User: The target is a phage protein from Ruminiclostridium, and a 68-residue minibinder is being redesigned against it.

Target sequence: MVNSIIDAIASKLGEELGEGFTIYKEVQEQGLDIPCFFIFLRTSNQKKMIGRRYFREQQFTVEYHPGTDSRKAEINDMIDRLNEILEYVTADGDLYRGTKMNCEAADGILRFYVNYNYYVYRQDEAADTMGSAEISSGIKND

Starting binder sequence: NNIEYKPANQQEFLERATAEEFSAAQMQEMRALLERIKAEKDPAEKLRLKKEYVELVDRYMEAFRAAQ

Predicted complex (target, then binder):
Amino acid sequence: MVNSIIDAIASKLGEELGEGFTIYKEVQEQGLDIPCFFIFLRTSNQKKMIGRRYFREQQFTVEYHPGTDSRKAEINDMIDRLNEILEYVTADGDLYRGTKMNCEAADGILRFYVNYNYYVYRQDEAADTMGSAEISSGIKND
Amino acid sequence: NNIEYKPANQQEFLERATAEEFSAAQMQEMRALLERIKAEKDPAEKLRLKKEYVELVDRYMEAFRAAQ
Repeated sequence: MVNSIIDAIASKLGEELGEGFTIYKEVQEQGLDIPCFFIFLRTSNQKKMIGRRYFREQQFTVEYHPGTDSRKAEINDMIDRLNEILEYVTADGDLYRGTKMNCEAADGILRFYVNYNYYVYRQDEAADTMGSAEISSGIKND
Repeated sequence: NNIEYKPANQQEFLERATAEEFSAAQMQEMRALLERIKAEKDPAEKLRLKKEYVELVDRYMEAFRAAQ
């Protein structure tokens, strides 16, 4: 699920901002193509609910590296954009609401934080019935 | 032991909801909204209703978690 949400964030950024930004999901050993984004999971927490239901609190970082000329202005503009763009993302046809948005800018880099939380169900019967997995799909967006 | 954790879509979430998590009125409100989503033919209105549903579930689940 985490990787699906990272991909959903990347897709949302591409849809709303266009093709002018390189999006990285892995550490780069060489120089970056700027402007660019890094997208990664920052913190993860799981809480047991009732029965087999668990709540996953997933905080993602959208790290923005601006262009070279007007970095502070570009960062300020991007803060406004990300607060709007990341309100909702779609992962595997399911809608996820962005919450707890906050950010910090340091050393010419914007780190924007957003949660996309979800529920999971523990399934411990699958090993005994090797061909019988109960896997659910999300609400489809068309 | 093979233990797997699987995400549930919003329909499955509601099917597994219990009276310990939600009142009867809350359950009815969420069900009614899902039925409106299913019936809606306009893609823009359908998306608006899906957003409303996600916010509703978040609000009720936040209240439940805070009471634990």

Every structure and every binding outcome discussed here is computed by a model; none has been measured.

User: The first variant is Ala8Glu, in the binder's first strand. What did Ala8 do, and what changes?

Advisor: Ala8 packs on the target's Tyr121. The replacement is expected to enhance affinity greatly, so it becomes the current lead. In the model, Glu8 keeps the Tyr121 contact, forms a salt bridge with the target's Arg53 and pairs backbone to backbone with Tyr119. The binder's Phe13 also gains a backbone hydrogen bond to Arg53. The likely reason is charge: an acidic side chain now meets a basic one.

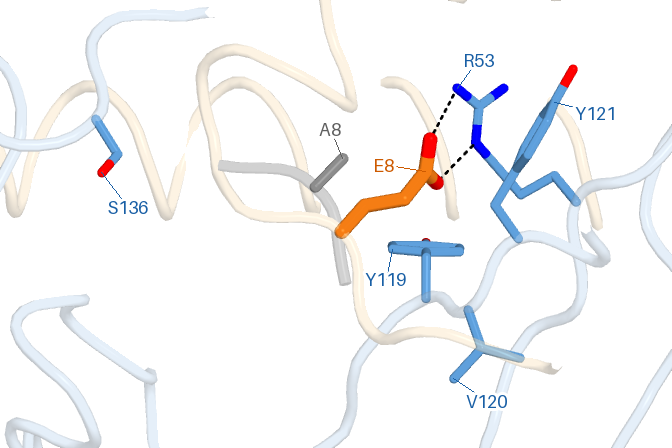
Ala8Glu in close-up, old side chain gray, new one orange, and target residues including Arg53, Tyr119 and Tyr121 blue. The close-ups each come from a single predicted structure, whose polar contacts are dashed; some don't hold up in repeat predictions, and the text doesn't count them.

User: Next, Glu4Gln in the same strand comes with Arg16Ala in the first helix. What were those two residues doing?

Advisor: Glu4 pairs with the target's Gln123 through its backbone, and Arg16 packs on Tyr121. Together the replacements are expected to reduce affinity sharply, and the current lead stays. Gln4 keeps the backbone pairing and Ala16 still touches Tyr121. Both edits remove a charge, and Ala16 is much smaller, which may matter, but the pair can't be separated.

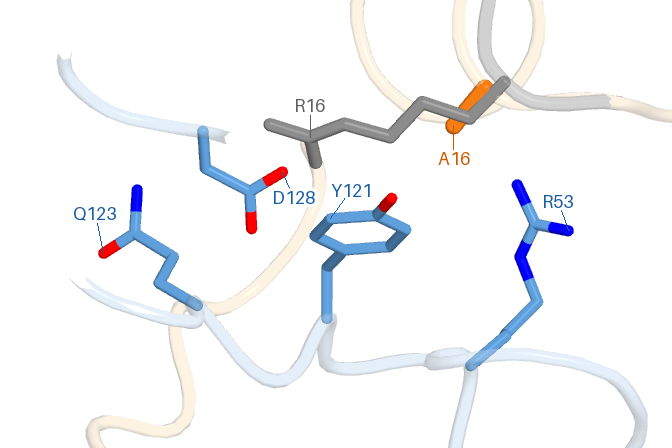
Arg16Ala beside the target's Arg53, Tyr121, Gln123 and Asp128.

User: What about Met61Arg with Arg65Thr, both in the third helix?

Advisor: Met61 packs on the target's Tyr119, while Arg65 packs on Met49 and Phe55 and hydrogen-bonds to Tyr119. A sharp drop in affinity is expected, so this variant is set aside. Arg61 does reach Phe55 and Tyr119, with a hydrogen bond to the latter, but Thr65 only grazes Met49. Thr is probably too short to replace what Arg65 offered, though Arg61 could share the blame.

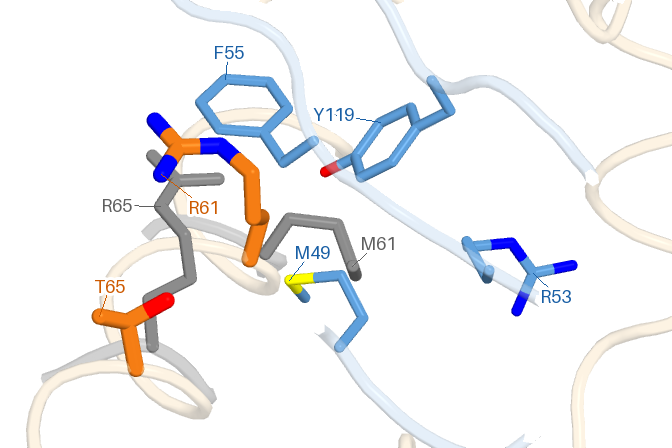
Met61Arg and Arg65Thr near the target's Met49, Arg53, Phe55 and Tyr119.

User: Lys46Arg, also in the third helix, keeps the positive charge. Does it matter?

Advisor: Lys46 has no steady contact with the target. The replacement is expected to leave affinity about the same, and Lys46 is retained. Arg46 does form a salt bridge with the target's Asp142, yet the prediction hardly moves. Since both side chains are positive, the change in character may simply be small.

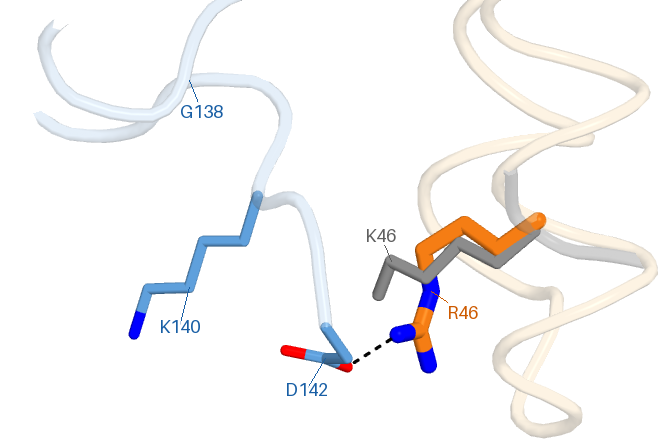
Lys46Arg with the target's Gly138, Lys140 and Asp142.

User: Then Glu15Tyr in the first helix is paired with Glu21Asp in the loop after it. What is at stake?

Advisor: Glu15 touches nothing steadily; Glu21 forms a salt bridge with the target's Arg53. This variant is expected to reduce affinity sharply, leaving the current lead in place. Tyr15 makes no steady contact either, and Asp21 keeps the salt bridge, so the contacts don't explain the loss.

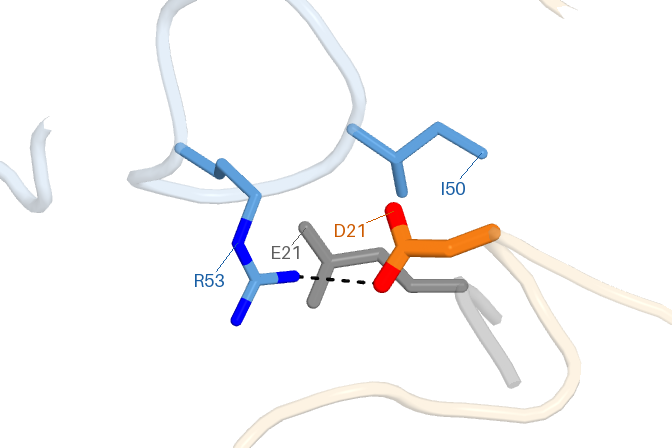
Glu21Asp facing the target's Ile50 and Arg53.

User: How about Ala17Val, at the end of the first helix, together with Leu47Tyr in the third?

Advisor: Ala17 just grazes the target's Arg53, and Leu47 packs on Leu95. The two replacements are expected to reduce affinity, and neither is carried forward. Val17 still grazes Arg53 and Tyr47 still packs on Leu95. With the listed contacts unchanged, the cause stays open; the added bulk of both side chains is one possibility.

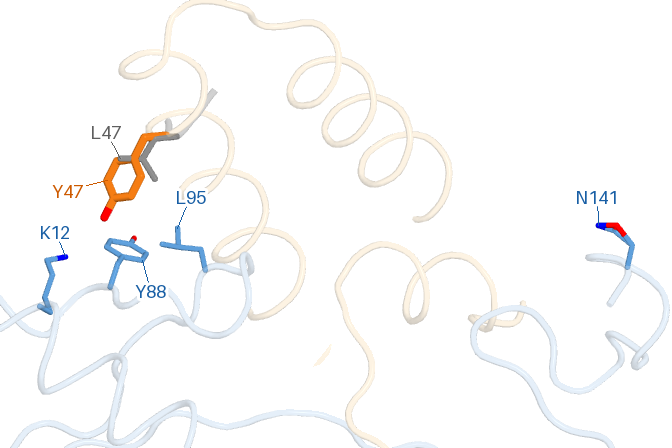
Leu47Tyr with the target's Lys12, Tyr88, Leu95 and Asn141.

User: Glu21Lys with Leu47Ser returns to two positions already tried. What happens?

Advisor: In the current lead, Glu21 holds its salt bridge with the target's Arg53 and Leu47 packs on Leu95. Affinity is expected to fall sharply, so both original residues remain. The model finds no reliable pose, which leaves no new contacts to read. Lys21 would set positive charge against positive Arg53, a plausible cause, although Leu47Ser also gives up a nonpolar side chain.

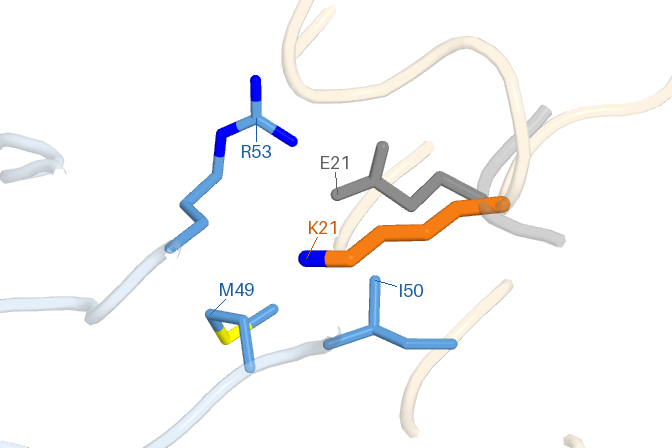
Glu21Lys, with the variant laid onto the earlier design's pose, near the target's Met49, Ile50 and Arg53.

User: Lys50Tyr stands alone, in the third helix. What does Lys50 contribute?

Advisor: Very little: it makes only slight contact with the target's Leu95. Even so, the replacement is expected to reduce affinity, and Lys50 stays. Tyr50 packs on Leu95 more fully, so the extra contact doesn't pay off in the prediction. A large aromatic ring may fit poorly here.

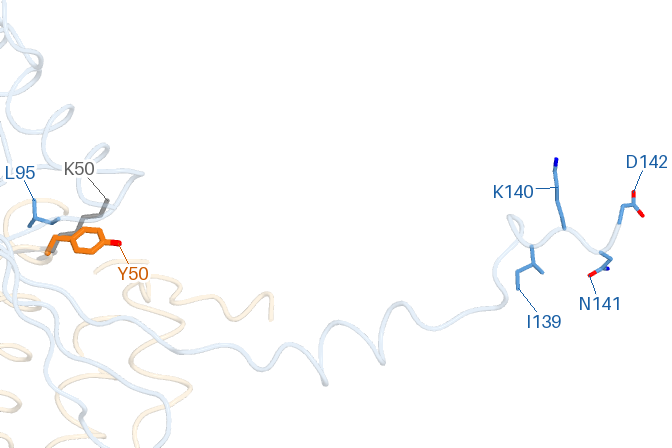
Lys50Tyr near the target's Leu95, Ile139, Lys140, Asn141 and Asp142.

User: And Lys50Ile with Met61Glu?

Advisor: Lys50 again has its slight contact with Leu95, and Met61 packs on the target's Tyr119. Together these replacements are expected to reduce affinity sharply; the current lead is unchanged. No dependable pose emerges, so the new contacts are unknown. Glu61 puts a charge where a nonpolar side chain met an aromatic one, which may hurt, but Ile50 can't be cleared.

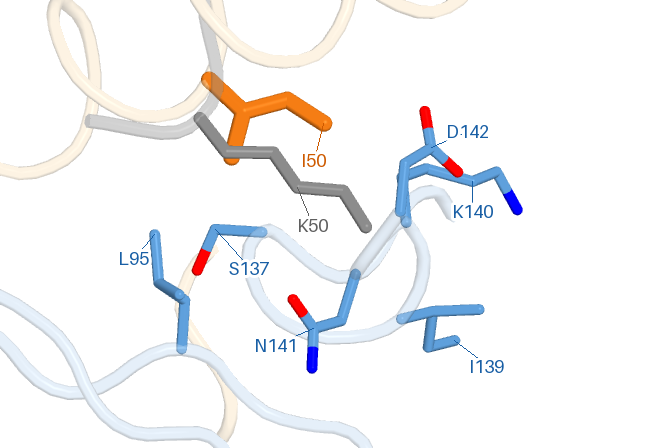
Lys50Ile with the target's Leu95, Ser137, Ile139, Lys140, Asn141 and Asp142.

User: Back in the first strand, Lys6Leu is joined by Asn9His in the following loop. What do they touch?

Advisor: Lys6 pairs with the target's Tyr121 through its backbone, and Asn9 lightly touches Asp94. The variant is expected to reduce affinity and is not kept. Leu6 preserves the backbone pairing and packs on Gln123, while His9 packs on Asp94 and hydrogen-bonds to it. The binder's Pro7, however, loses its packing on Val120. Leu6 also swaps a charged side chain for a greasy one beside polar Gln123, a possible reason.

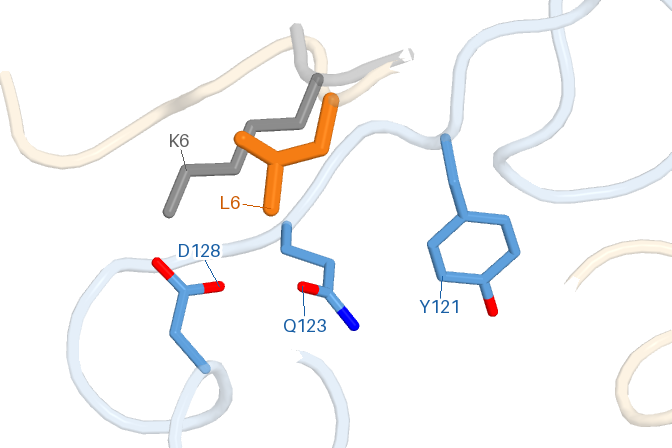
Lys6Leu with the target's Tyr121, Gln123 and Asp128.

User: Now Ala19Pro, in the loop after the first helix, with Lys50Ser.

Advisor: Ala19 has no steady contact, and Lys50 has only its light touch on Leu95. This pair is expected to enhance affinity, and both replacements join the current lead. Pro19 still contacts nothing steadily and Ser50 touches Leu95 as lightly as before. The contacts don't explain the gain; Pro may stiffen the loop, but that is a guess.

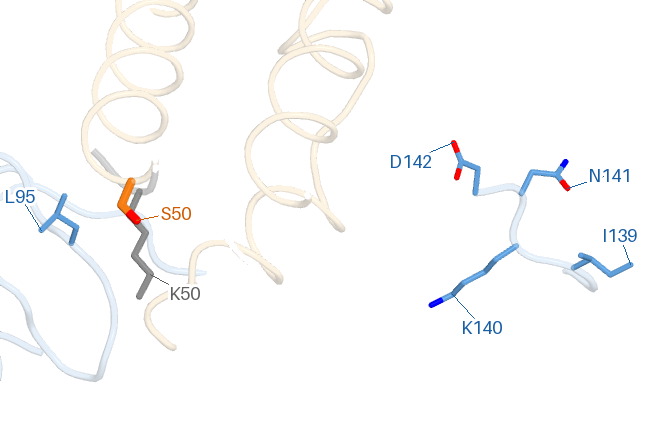
Lys50Ser near the target's Leu95, Ile139, Lys140, Asn141 and Asp142.

User: Met61Gly and Ala63Glu, in the third helix, are made on that new lead. What did the old residues do?

Advisor: Met61 packs on the target's Tyr119; Ala63 touches nothing steadily. The variant is expected to enhance affinity and becomes the current lead. Gly61 only skims Tyr119, and Glu63 makes no steady contact. Elsewhere, the binder's Glu21 now packs on Arg53 and Glu55 on Arg97, while Gln10 loses its packing and backbone hydrogen bond at Asp94. Closer approach of acidic to basic side chains may help, but neither edit can be credited alone.

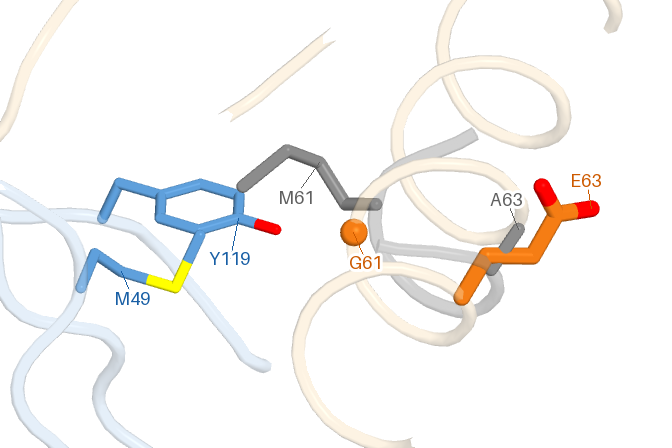
Met61Gly and Ala63Glu with the target's Met49 and Tyr119.

User: Leu47Ile and Phe64Trp both swap one nonpolar residue for another in the third helix. What follows?

Advisor: Leu47 packs on the target's Leu95, and Phe64 on Met49 and Ile50. Affinity is expected to be reduced, so the current lead holds. Ile47 loses its steady contact; Trp64 keeps both of Phe64's. The binder's Glu21 stops packing on Arg53, and Arg65 on Met49. Trp's larger size may disturb these neighbours, though the pair leaves that uncertain.

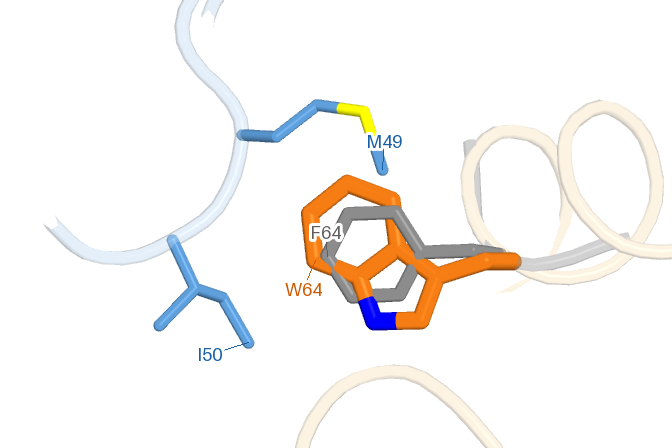
Phe64Trp against the target's Met49 and Ile50.

User: Next come Glu4Pro in the first strand and Phe22His in the loop before the second helix.

Advisor: Glu4 packs on the target's Gln123 and pairs with it through the backbone; Phe22 lightly touches Met49. The replacements are expected to reduce affinity sharply and are dropped. Pro4 retains the backbone pairing but not the packing, and His22 has no steady contact, while the binder's Val54 now packs on Tyr88. His is more polar than Phe and may suit the area near Met49 less well, but Pro4 is equally suspect.

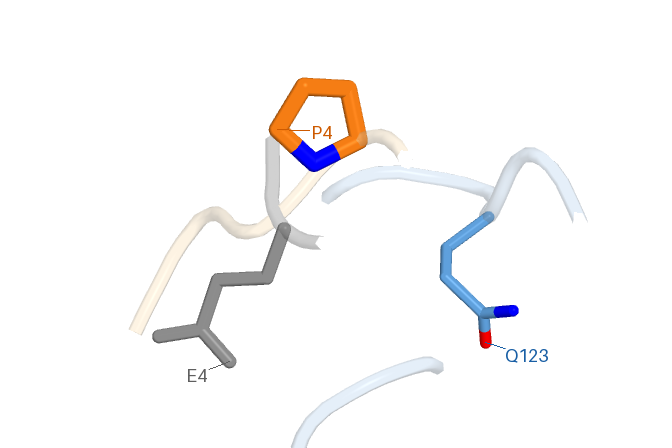
Glu4Pro beside the target's Gln123.

User: What if Pro7Val, in the first strand, is combined with Leu47Glu?

Advisor: Pro7 packs on the target's Met1 and Val120, and Leu47 on Leu95. No real change in affinity is expected, and the current lead is kept. Val7 packs on Met1 and Tyr118 instead, while Glu47 makes no steady contact. One nonpolar residue replaces another at position 7, and the lost touch on Leu95 appears to cost little.

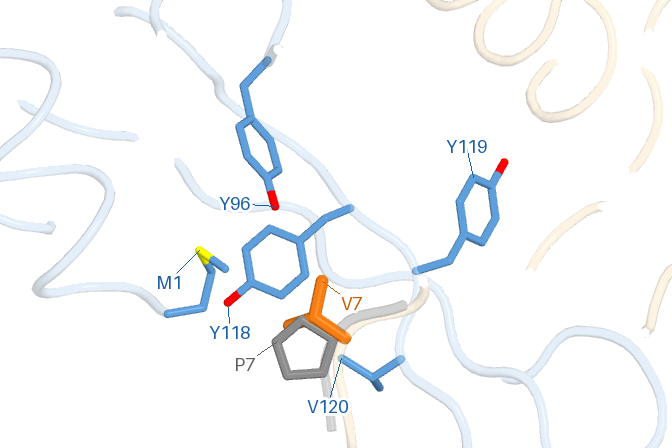
Pro7Val with the target's Met1, Tyr96, Tyr118, Tyr119 and Val120.

User: Asn2Phe, near the start of the chain, is tried with Val54Ala in the third helix. What might shift?

Advisor: Asn2 lightly touches the target's Gln123 and Glu125, and Val54 packs on Leu95 and Arg97. This variant is expected to reduce affinity sharply, so it goes no further. Phe2 packs on Gln46, Tyr54, Val120 and Arg122, but the whole pose shifts. The binder's Glu4 loses its pairing with Gln123 and Tyr5 its packing on Tyr54, while Ala54 merely grazes Arg97. The new aromatic contacts probably come at the expense of the old strand arrangement.

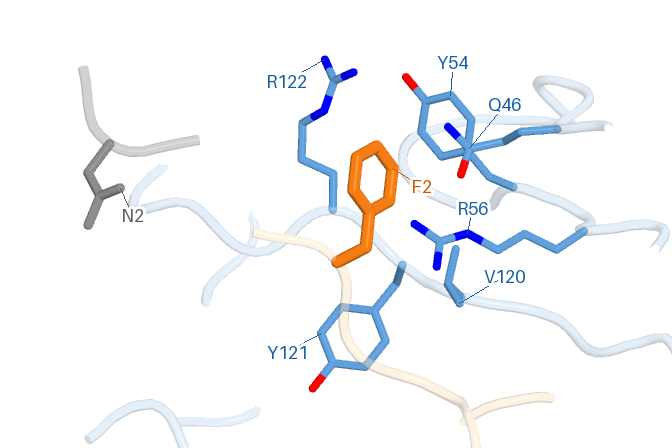
Asn2Phe, with the old binder laid onto the new pose, near the target's Gln46, Tyr54, Val120 and Arg122.

User: Arg16Met and Glu21Lys change charge at two sites. What do the originals hold?

Advisor: Arg16 packs on the target's Tyr121. Glu21 packs on Ile50 and Arg53 and forms a salt bridge with the latter. The pair is expected to reduce affinity sharply, and both originals stay. Again the model offers no trustworthy pose. Like charges at Lys21 and Arg53 are a likely problem, with the loss of Arg16 a possible second.

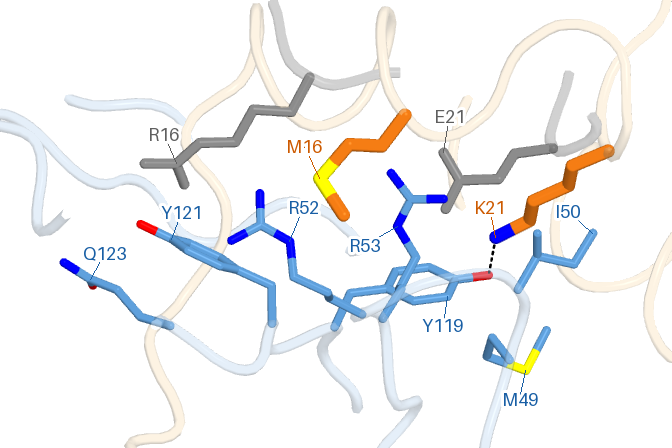
Arg16Met and Glu21Lys with the target's Ile50, Arg53, Tyr119 and Tyr121.

User: And Pro7Val by itself?

Advisor: Pro7 packs on the target's Met1 and Val120. Alone, the replacement is expected to leave affinity about the same, so Pro7 remains. Val7 packs on Met1 and Tyr118, trading one nonpolar contact for an aromatic one, which may be an even exchange.

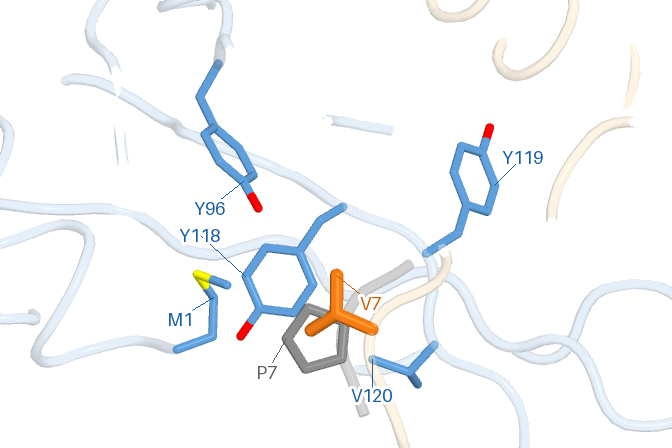
Pro7Val alone, with the target's Met1, Tyr118 and Val120 among the residues shown.

User: Which design stands at the end?

Advisor: The overall best is the lead carrying Ala8Glu, Ala19Pro, Lys50Ser, Met61Gly and Ala63Glu. Its affinity is expected to be greatly enhanced over the starting design.

Final binder sequence: NNIEYKPENQQEFLERATPEEFSAAQMQEMRALLERIKAEKDPAEKLRLSKEYVELVDRYGEEFRAAQ

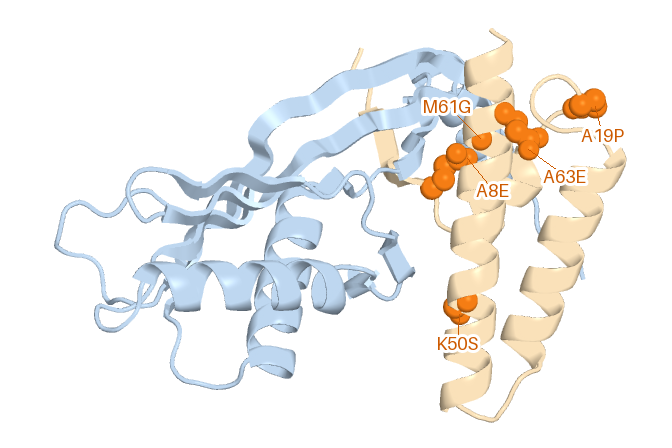
The whole final complex, target pale blue and binder pale orange, with side chains that differ from the start as orange spheres.

User: So what does this target want from a binder?

Advisor: The predictions favor acidic side chains facing the target's basic patches. Glu8 is the clearest case, since it was tested alone, and it meets Arg53. Glu21 meets Arg53 too; every variant that changed it fared much worse, though always with a partner edit. Asp58 forms a salt bridge with Arg97 in the final model, but was never varied.

The first strand should keep its backbone pairing with the target's Tyr119, Tyr121 and Gln123. Position 7 accepts Pro or Val. Tyr5 packs on Tyr54, Val120 and Arg122, and the variant that displaced it from Tyr54 did badly.

In the third helix, a nonpolar Phe64 suits Met49 and Ile50, and Arg65 serves Met49, Phe55 and Tyr119; both are best kept, though their replacements were tested only in pairs. Leu47 looks less critical, because Glu was tolerated there alongside Pro7Val. At position 50, avoid Tyr; small, polar Ser belongs to a favorable pair. At position 61, Gly does too, whereas Arg and Glu appeared only in poor pairs.

Above all, avoid positive charge facing Arg53, and don't count contacts as proof: Tyr50 gained packing and Phe2 gained several partners, yet both variants were predicted to bind less well.